The starting design was a 65-residue minibinder that laid a four-stranded sheet across a mostly helical face of its target, the C-terminal domain of glutathione S-transferase Z1 from Arabidopsis thaliana.

Target sequence: DLHKRAVNYQAMSIVLSGIQPHQNLAVIRYIEEKINVEEKTAWVNNAITKGFTALEKLLVNCAGKHATGDEIYLADLFLAPQIHGAINRFQINMEPYPTLAKCYESYNELPAFQNALPEKQPDAPS

Starting binder sequence: MIEVRSEEEARRIARELARRGRLVAVTFRFRRNTYLFLAAENGAGLLWRRDPEGDLYPVLAIEPR

Backbone model:
């Protein structure tokens, strides 16, 4: 229980401190405009893939149906929109992160989440 | 989608939803922001604010009971 809580907070920290600041539109637009689209893409991909690598290692031995077992906890609430955005906004391939991919699949099977997550999809980036 | 009159109203409704102990996802709108609230049966909840640029910010986290 205490270990499960700690893992959930670590996952939260990776998303909020490790990934999100580097993918904010203001940051990536600045890189694209001041450098180019290739450097913007590399910046975002680097941040997300480093974060997902860390998350995969953190969760591989505690995940069940969801991130830290068979019930939804705080980590899942951060992962659902983070993974959704990674796939749909930034075309990140989830193949290297089977634990995260399984979690995301489980979120998509939850009727309560389906209407909210798919409708957050932005216009396709080019 | 629930129209609210303030971000604090979204937080108030989110806290009530979390107290009900159900798995839910609810969206709110206030001015140019939209909000995504995710809640679990154990009372855990997370309210995200999505600004007009599409960036997400957590604006309420509720620990499980």
């Amino acid at each position: 229980d205490l270990h499960k809580r700690a893992v959930n907070y670590q996952a939260m920290s990776i998303v909020l401190s490790g990934i999100q600041p580097h993918q904010n539109l203001a940051v990536i637009r600045y890189i694209e405009e001041k450098i180019n689209v290739e450097e913007k893409t590399a910046w975002v991909n680097n941040a997300i893939t480093k974060g997902f690598t860390a998350l995969e290692k953190l969760l591989v031995n505690c995940a069940g149906k969801h991130a830290t077992g068979d019930e939804i906890y705080l980590a899942d609430l951060f992962l659902a929109p983070q993974i959704h955005g990674a796939i749909n906004r930034f075309q990140i391939n989830m193949e290297p992160y089977p634990t995260l991919a399984k979690c995301y699949e489980s979120y998509n099977e939850l009727p309560a989440f389906q209407n909210a997550l798919p409708e957050k999809q932005p216009d396709a980036p080019s | 989608m629930i129209e609210v009159r303030s971000e604090e109203e979204a937080r108030r409704i989110a806290r009530e939803l979390a107290r009900r102990g159900r798995l839910v996802a609810v969206t709110f709108r206030f001015r140019r922001n939209t909000y995504l609230f995710l809640a679990a049966e154990n009372g855990a909840g997370l309210l995200w604010r999505r600004d007009p640029e599409g960036d997400l910010y957590p604006v309420l986290a509720i620990e499980p009971r």

In the middle, binder Leu38, Leu46 and Trp48 covered a hydrophobic patch formed by target Leu77, Phe78, Pro81 and Phe113. At one edge, binder Asp55 hydrogen-bonded to the backbone of target Leu25, and at another, binder Glu63 paired with target Arg5. Every structure and outcome here was computed, and nothing was measured in a laboratory. Each design was made from the current lead, initially this one, and its mutations were kept only if it took over that role.

## Design 1

L46Y+R50E+D55N touched both centre and edge. Leu46 had rested on target Leu77 and Phe78, Asp55 had held target Asn24 and Leu25, and Arg50 had no regular partner. With these mutations in place, the binder was predicted to fall far short of the current lead. It could not be placed reliably on the target. Tyrosine may have crowded the hydrophobic patch, but there were no trustworthy contacts to confirm that.

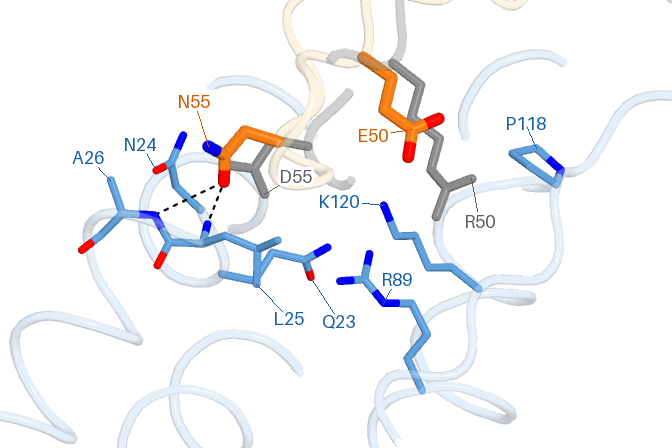
D55N and R50E near target Asn24, Leu25 and Arg89, with old side chains gray, new ones orange and target residues blue. Only one of the repeated predictions is pictured each time, with dashes for its possible hydrogen bonds; the text goes by what most predictions agree on, which may be fewer bonds.

## Design 2

In L23I+W48Y+E53D, the old leucine had touched target Ile72, Leu110 and Phe113, the tryptophan target Gln20, Leu77, Phe78 and Pro81, and the glutamate target Leu25. Modelled in complex with the target, the variant seemed no different as a binder. Ile23 kept only target Phe113 and Tyr48 only target Pro81, while Asp53 stayed on target Leu25. A new contact between binder Thr27 and target Ala116 may have offset some lost packing.

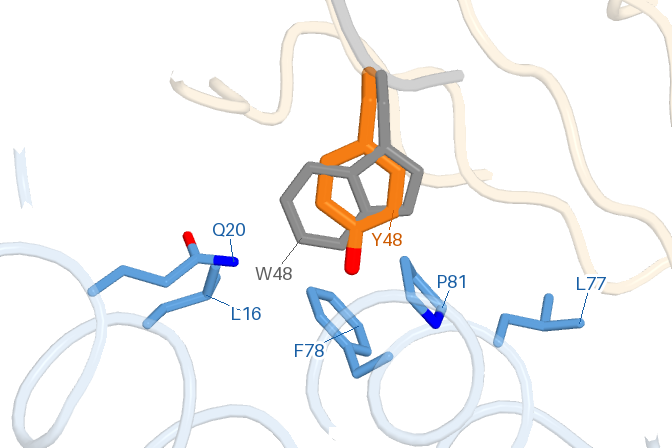
W48Y beside target Leu77, Phe78 and Pro81.

## Design 3

A25Y+L36Q+A44R+L46F replaced residues lying against target Ala112, Ala116, Leu74 and the Leu77/Phe78 pair, respectively. The prediction flagged a possible large loss of affinity, and no dependable arrangement emerged. Three of the side chains had grown, so they plausibly held the sheet off the helices.

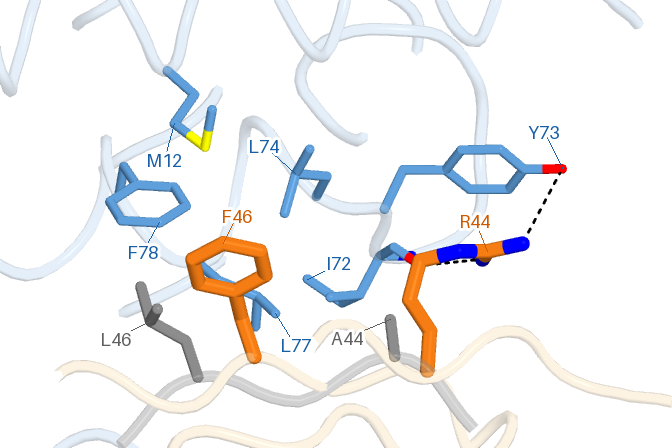
L46F and A44R with target Leu74, Leu77 and Phe78.

## Design 4

R50D+P58M changed the unpartnered Arg50 and a proline that sat on target Leu16. With the pair in place, the binder was expected to underperform the current lead. Asp50 formed a salt bridge with target Arg89 and Met58 added target Phe78, but the binder shifted, and its Leu23 and Leu38 both left target Phe113. The gains probably did not repay that lost hydrophobic cover.

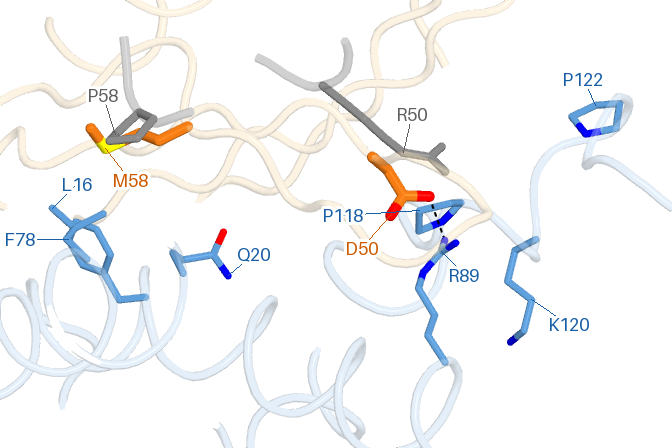
P58M and R50D with target Leu16, Phe78, Arg89 and Pro118.

## Design 5

L56E+P64E introduced two acids. Leu56 had only grazed target Gln20 and Pro81, while Pro64, in the binder's tail, had lain on target Tyr73 and Leu74. The modelled variant was seemingly a much stronger binder, and it became the current lead. Glu64 made a salt bridge with target Arg5, and Glu56 brushed target Gln20 and Arg89. Both acids thus lay near arginines. The salt bridge was the likeliest explanation, though neither mutation was tried alone.

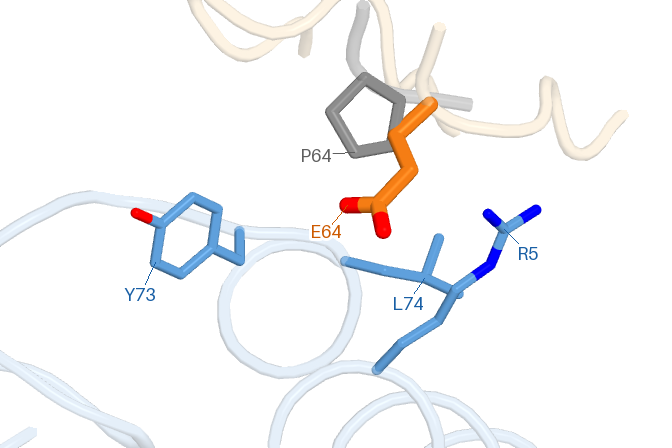
P64E beside target Arg5, Tyr73 and Leu74.

## Design 6

Before L38Y+A40V+D55E, Leu38 had covered target Leu77, Pro81 and Phe113, Ala40 had met target Ile72, and Asp55 had held target Asn24 and Leu25. The calculation pointed to a possible steep drop in affinity. Val40 and Glu55 kept those partners, but Tyr38 traded target Leu77 and Pro81 for Ala116, and binder Leu23 lost much of its packing. The tyrosine's hydroxyl may have been poorly suited to so greasy a site.

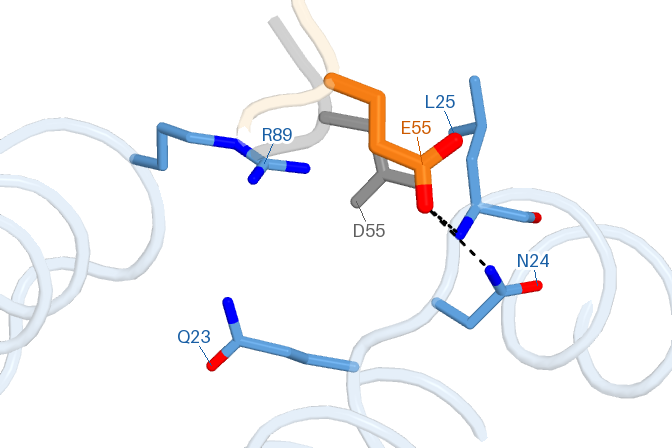
D55E with target Asn24, Leu25 and Arg89.

## Design 7

T27V+R50L+D55N altered a threonine that skimmed target Ala116, the free Arg50, and the aspartate on target Asn24 and Leu25. Carrying these, the binder was predicted to trail the current lead. Val27 settled against target Ala116 and Gln121, Leu50 reached target Pro118, and Asn55 switched to target Arg89. Giving up target Leu25 may have outweighed the added packing.

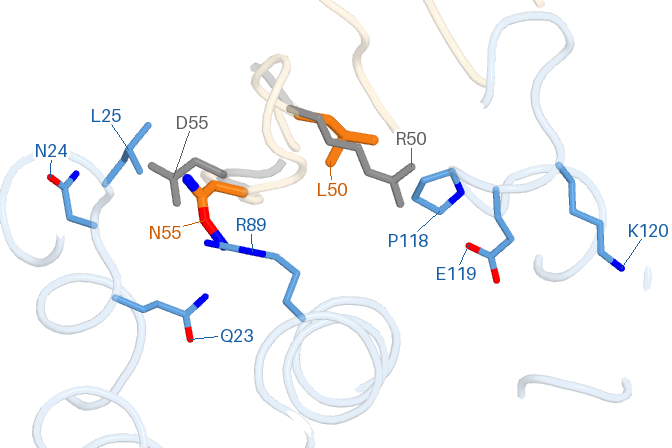
D55N and R50L near target Leu25, Arg89 and Pro118.

## Design 8

G45A+R50E+D55N added a methyl where Gly45 had scarcely reached target Leu77, and again changed the free Arg50 and the aspartate on target Asn24 and Leu25. In the modelled complex, this looked a far weaker binder. Glu50 paired with target Arg89 and Asn55 kept the hydrogen bond to target Leu25, but Ala45 gained little. Binder Ala25 and Leu38 lost target Phe113 and Pro81, respectively, suggesting that the new salt bridge could not compensate for a looser centre.

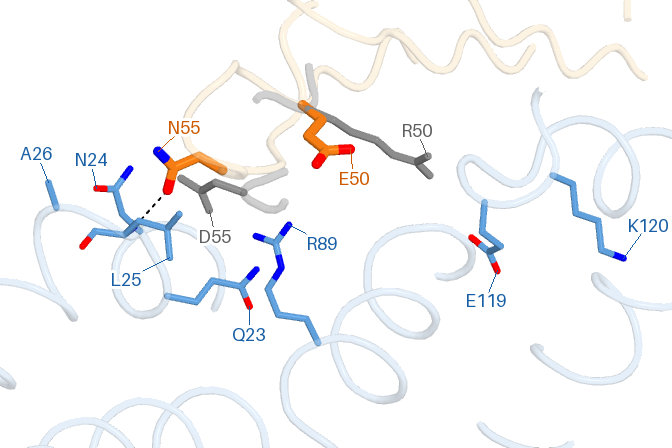
D55N and R50E with target Asn24, Leu25, Arg89 and Lys120.

## Design 9

In T34I+D55N+E56Q, Thr34 had lacked a stable contact, Asp55 had held target Asn24 and Leu25, and Glu56 had lain at the fringe of target Gln20 and Arg89. The prediction flagged a possible affinity loss. Ile34 touched target Asp123 and Asn55 kept its partners, but Gln56 had none, and the binder moved, taking its Leu23 off target Ile72. Removing two acids near a target arginine may have contributed.

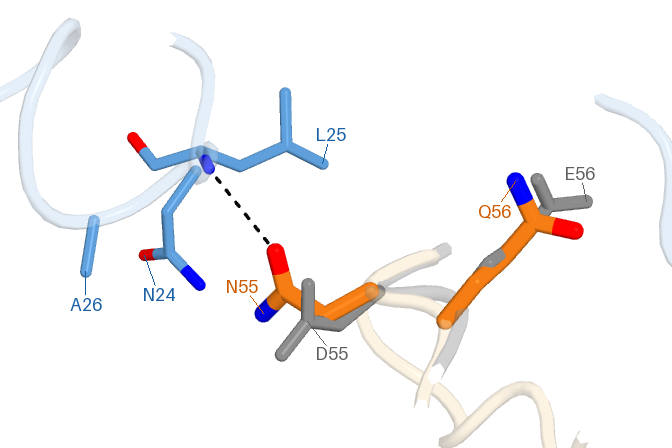
D55N and E56Q near target Asn24, Leu25 and Ala26, with the old binder laid onto the new pose.

## Design 10

A25M+E53D lengthened an alanine on target Phe113 and shortened a glutamate salt-bridged to target Arg29. With both in place, the binder was computed to lag far behind the current lead. Met25 reached target Ala116 and Leu117, Asp53 lost the bridge, and in the shifted pose binder Leu38 left target Phe113. Since E53D had been tolerated in design 2, methionine's bulk was the likelier cause, although that earlier lead had no such bridge to lose.

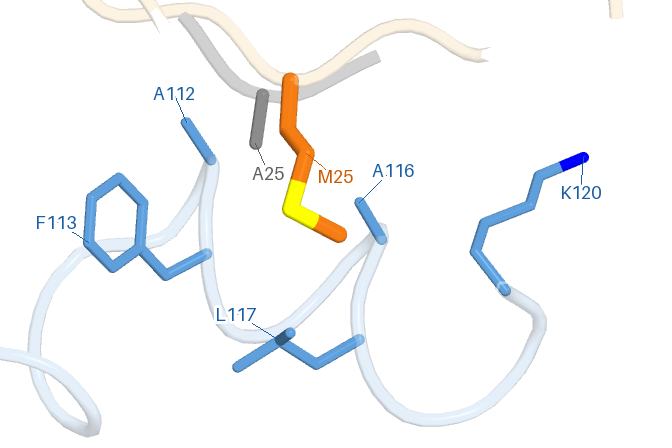
A25M among target Ala112, Phe113, Ala116 and Leu117.

## Design 11

R29H+N42L+W48F changed the binder's own Arg29, which had no steady partner, along with Asn42 on target Tyr73 and Trp48 on target Gln20, Phe78 and Pro81. Modelled with the target, the variant seemed to bind much more weakly, and its position was uncertain. A smaller ring at 48 had been tolerated in design 2, so losing the loop asparagine, a residue well suited to turns, may have mattered too.

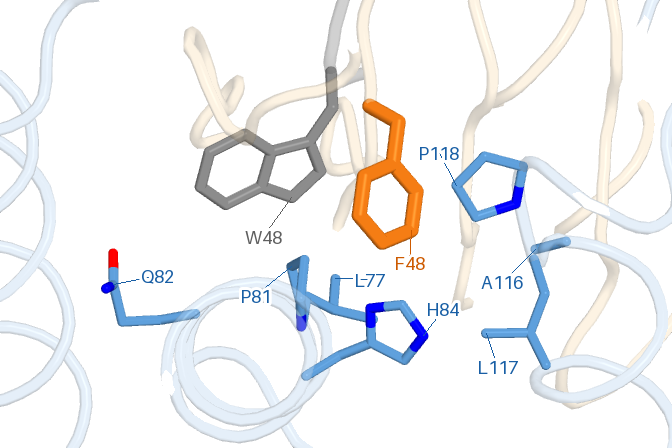
W48F with target Leu77, Pro81 and Leu117.

## Design 12

L38Y+N42V replaced the leucine over target Leu77, Pro81 and Phe113 and the asparagine against target Tyr73. The calculation warned of a possible large affinity loss and gave no convincing placement. Both positions had figured in earlier sharp declines, so a misfitting tyrosine, a strained loop or both could have been responsible.

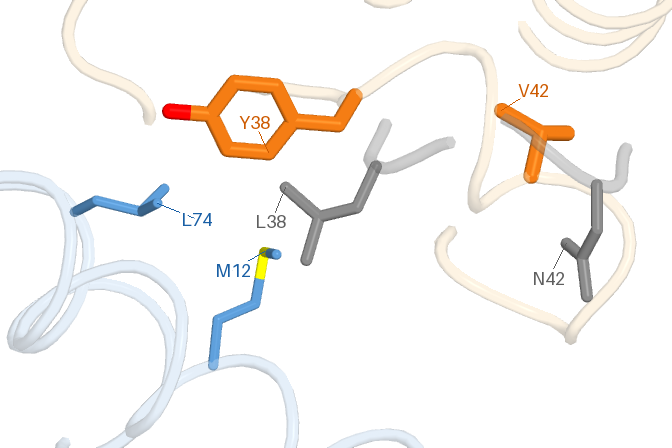
L38Y and N42V with target Met12 and Leu74, the old binder superposed on the new pose.

## Design 13

M1N+R50K+D55N changed two residues without lasting contacts, plus the aspartate on target Asn24 and Leu25. With these in place, the binder was predicted to underperform the current lead. Asn1 stayed free, Lys50 hydrogen-bonded to target Gln121, and Asn55 preserved the old contacts. Across the interface, packing on target Ile72, Tyr73 and Leu74 thinned, which perhaps explained the decline.

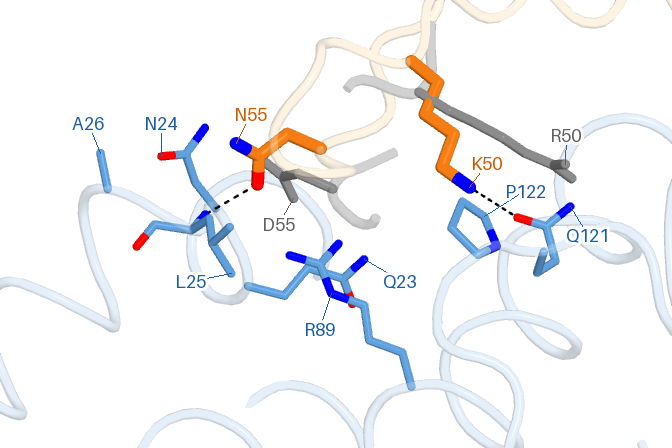
D55N and R50K near target Asn24, Leu25, Gln121 and Pro122.

## Design 14

Before W48V+E56H+P58W, Trp48 had spanned target Gln20, Phe78 and Pro81, Glu56 had grazed target Gln20 and Arg89, and Pro58 had touched target Leu16 and Phe78. The modelled variant appeared a far poorer binder. Val48 lost steady contact, Trp58 kept only target Leu16, and His56 hydrogen-bonded to the backbone of target Gln23 and Leu25 as the binder shifted. Valine was probably too short to stand in for the central ring.

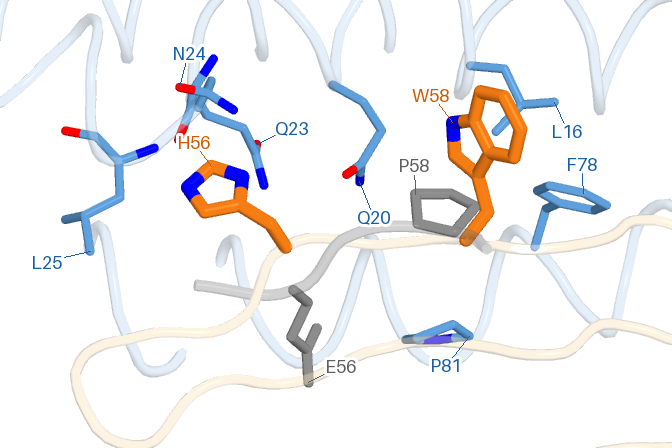
E56H and P58W with target Leu16, Gln23, Leu25 and Phe78.

## Design 15

T27V+L36Q+E63R changed two residues that only skimmed target Ala116, and a glutamate hydrogen-bonded to target Tyr9. The prediction flagged a possible affinity gain, and this became the current lead. Val27 and Gln36 both closed onto target Ala116, with Val27 also meeting target Gln121. Arg63 lay against target Tyr9 without the hydrogen bond, and binder Glu64 added packing on target Arg5. A snugger rim may have helped, but Val27 had made the same contacts in design 7 without a net gain.

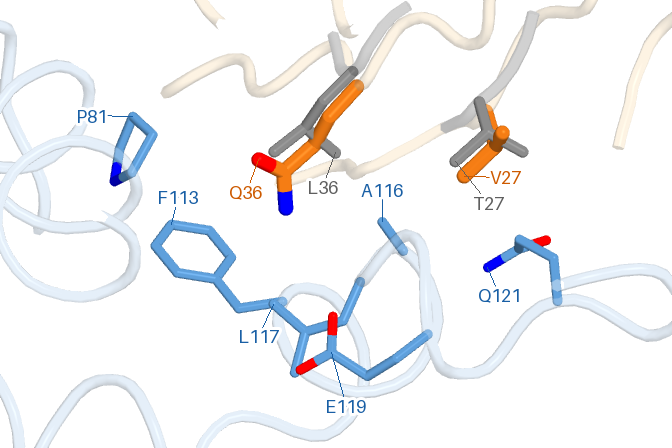
L36Q and T27V around target Ala116, Leu117 and Gln121.

## Design 16

A44W+L46F+R50L+D55Y replaced residues touching target Leu74, the Leu77/Phe78 pair, Pro118 and Leu25, respectively. With all four in place, the binder was expected to fall far below the current lead, and it found no reliable seat. As in design 3, positions 44 and 46 had grown together, suggesting little room beneath the third strand.

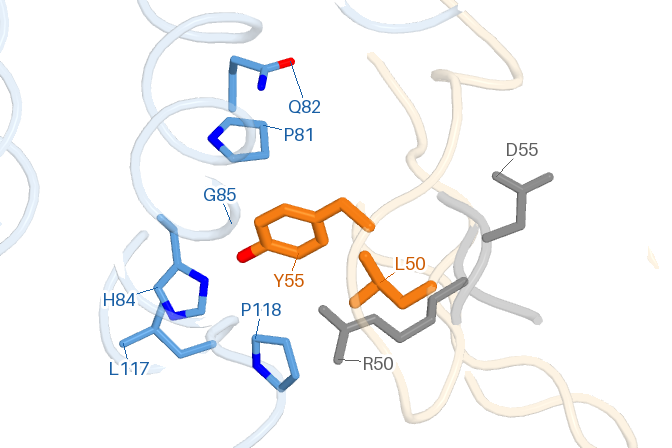
D55Y and R50L with target Pro81, His84 and Pro118, the old binder overlaid on the new pose.

## Design 17

In V24L+V26K+D55N, Val24 had no consistent partner, Val26 had brushed target Ala116, and Asp55 had hydrogen-bonded to the backbone of target Leu25. Modelled on the target, the variant seemed to bind about as well as the current lead, which stood. Leu24 and Lys26 made only glancing contacts. Asn55 stayed against target Leu25 but moved its hydrogen bond to target Arg89, apparently an even exchange.

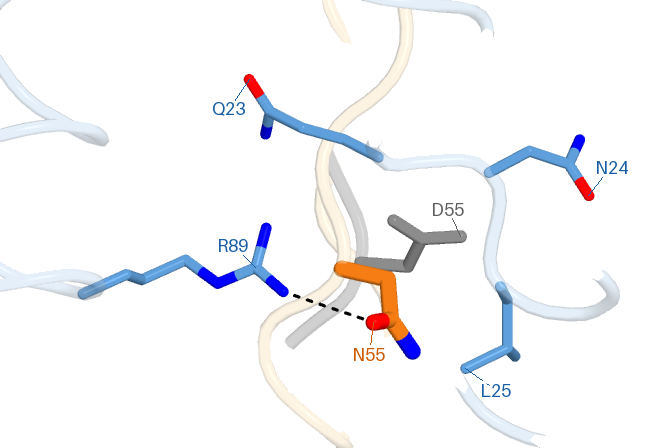
D55N beside target Gln23, Asn24, Leu25 and Arg89.

## Design 18

L23I+L38W changed two leucines that shared target Phe113, the first also touching target Ile72 and the second target Leu77. The calculation suggested that affinity might be unchanged, so neither mutation was kept. Ile23 retained only target Ile72, while Trp38 lay on target Phe113 and Leu117. Position 38 could evidently take a large ring here, so size alone was unlikely to explain the tyrosine results.

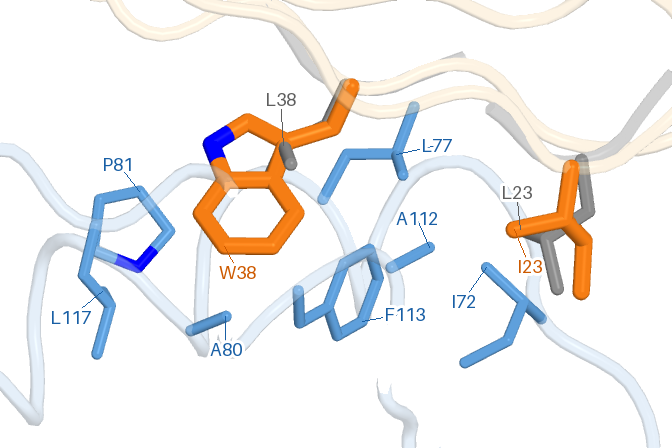
L38W and L23I among target Ile72, Leu77, Phe113 and Leu117.

## Design 19

Before V26K+L46V+R50L+D55N, Val26 had grazed target Ala116, Leu46 had covered target Leu77 and Phe78, Arg50 had touched target Pro118, and Asp55 had held target Leu25. With these mutations in place, the binder was predicted to slightly outperform the current lead, and replaced it. All four positions kept their partners, with Asn55 now hydrogen-bonding to target Arg89. Binder Leu38 regained target Pro81, and binder Trp48 regained target Phe78 and the backbone of target Leu77. The smaller Val46 may have let its neighbours settle closer, though its effect was not isolated.

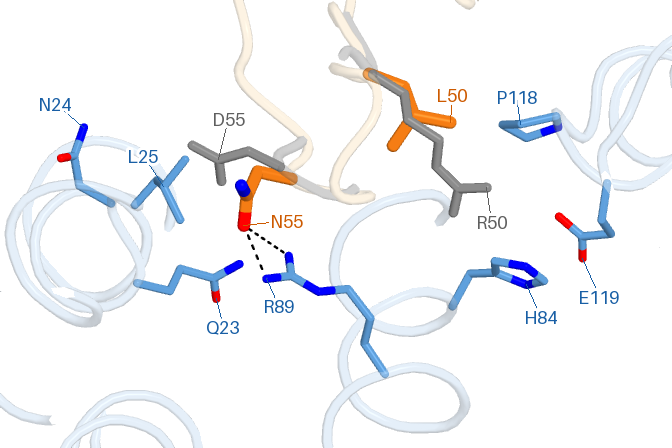
D55N and R50L with target Leu25, His84, Arg89 and Pro118.

## What the predictions favored

Design 19 was the best overall, predicted to bind far better than the start. It carried L56E+P64E, T27V+L36Q+E63R and V26K+L46V+R50L+D55N.

Final binder sequence: MIEVRSEEEARRIARELARRGRLVAKVFRFRRNTYQFLAAENGAGVLWRLDPEGNEYPVLAIRER

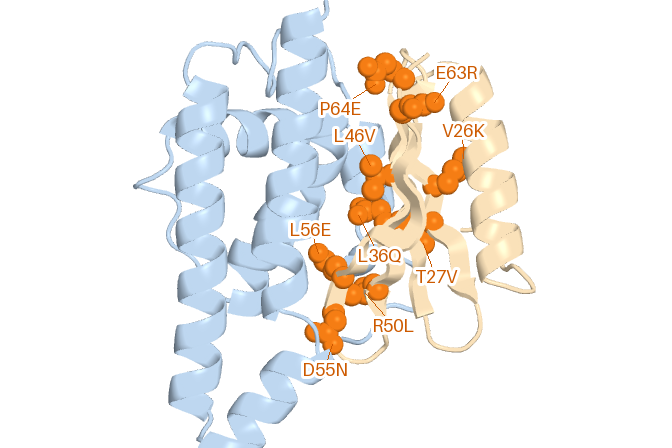
The whole final complex, with the target pale blue, the binder pale orange and side chains that differ from the start as orange spheres.

The predictions favored a close-fitting hydrophobic centre over target Leu77, Phe78, Pro81 and Phe113. On the binder, that meant nonpolar residues at 23 and 38, valine or leucine at 46, and an aromatic ring at 48, where tryptophan could also donate a hydrogen bond to the target backbone. Alanines at 25, 40 and 44 probably let the sheet lie close, and every lead retained Asn42 and Pro58.

Around the rim, the largest predicted gain came with glutamates at binder positions 56 and 64, the latter paired with target Arg5. Later gains came with Val27 and Gln36 against target Ala116, Leu50 on target Pro118, and Asn55 between target Leu25 and Arg89. These arrived in groups and depended on context: all three mutations of design 7 lost ground there, yet ended up in the best design. That design also paired binder Glu53 with target Arg29, and binder Arg29 with target Asp123.

The predictions disfavored combinations containing bulky residues at binder positions 25 or 44, aromatics at 46, tyrosine at 38, hydrophobic replacements for Asn42, valine at 48, or an acid at 50, even one that reached target Arg89. They generally rewarded new contacts at the rim only when the central packing largely survived.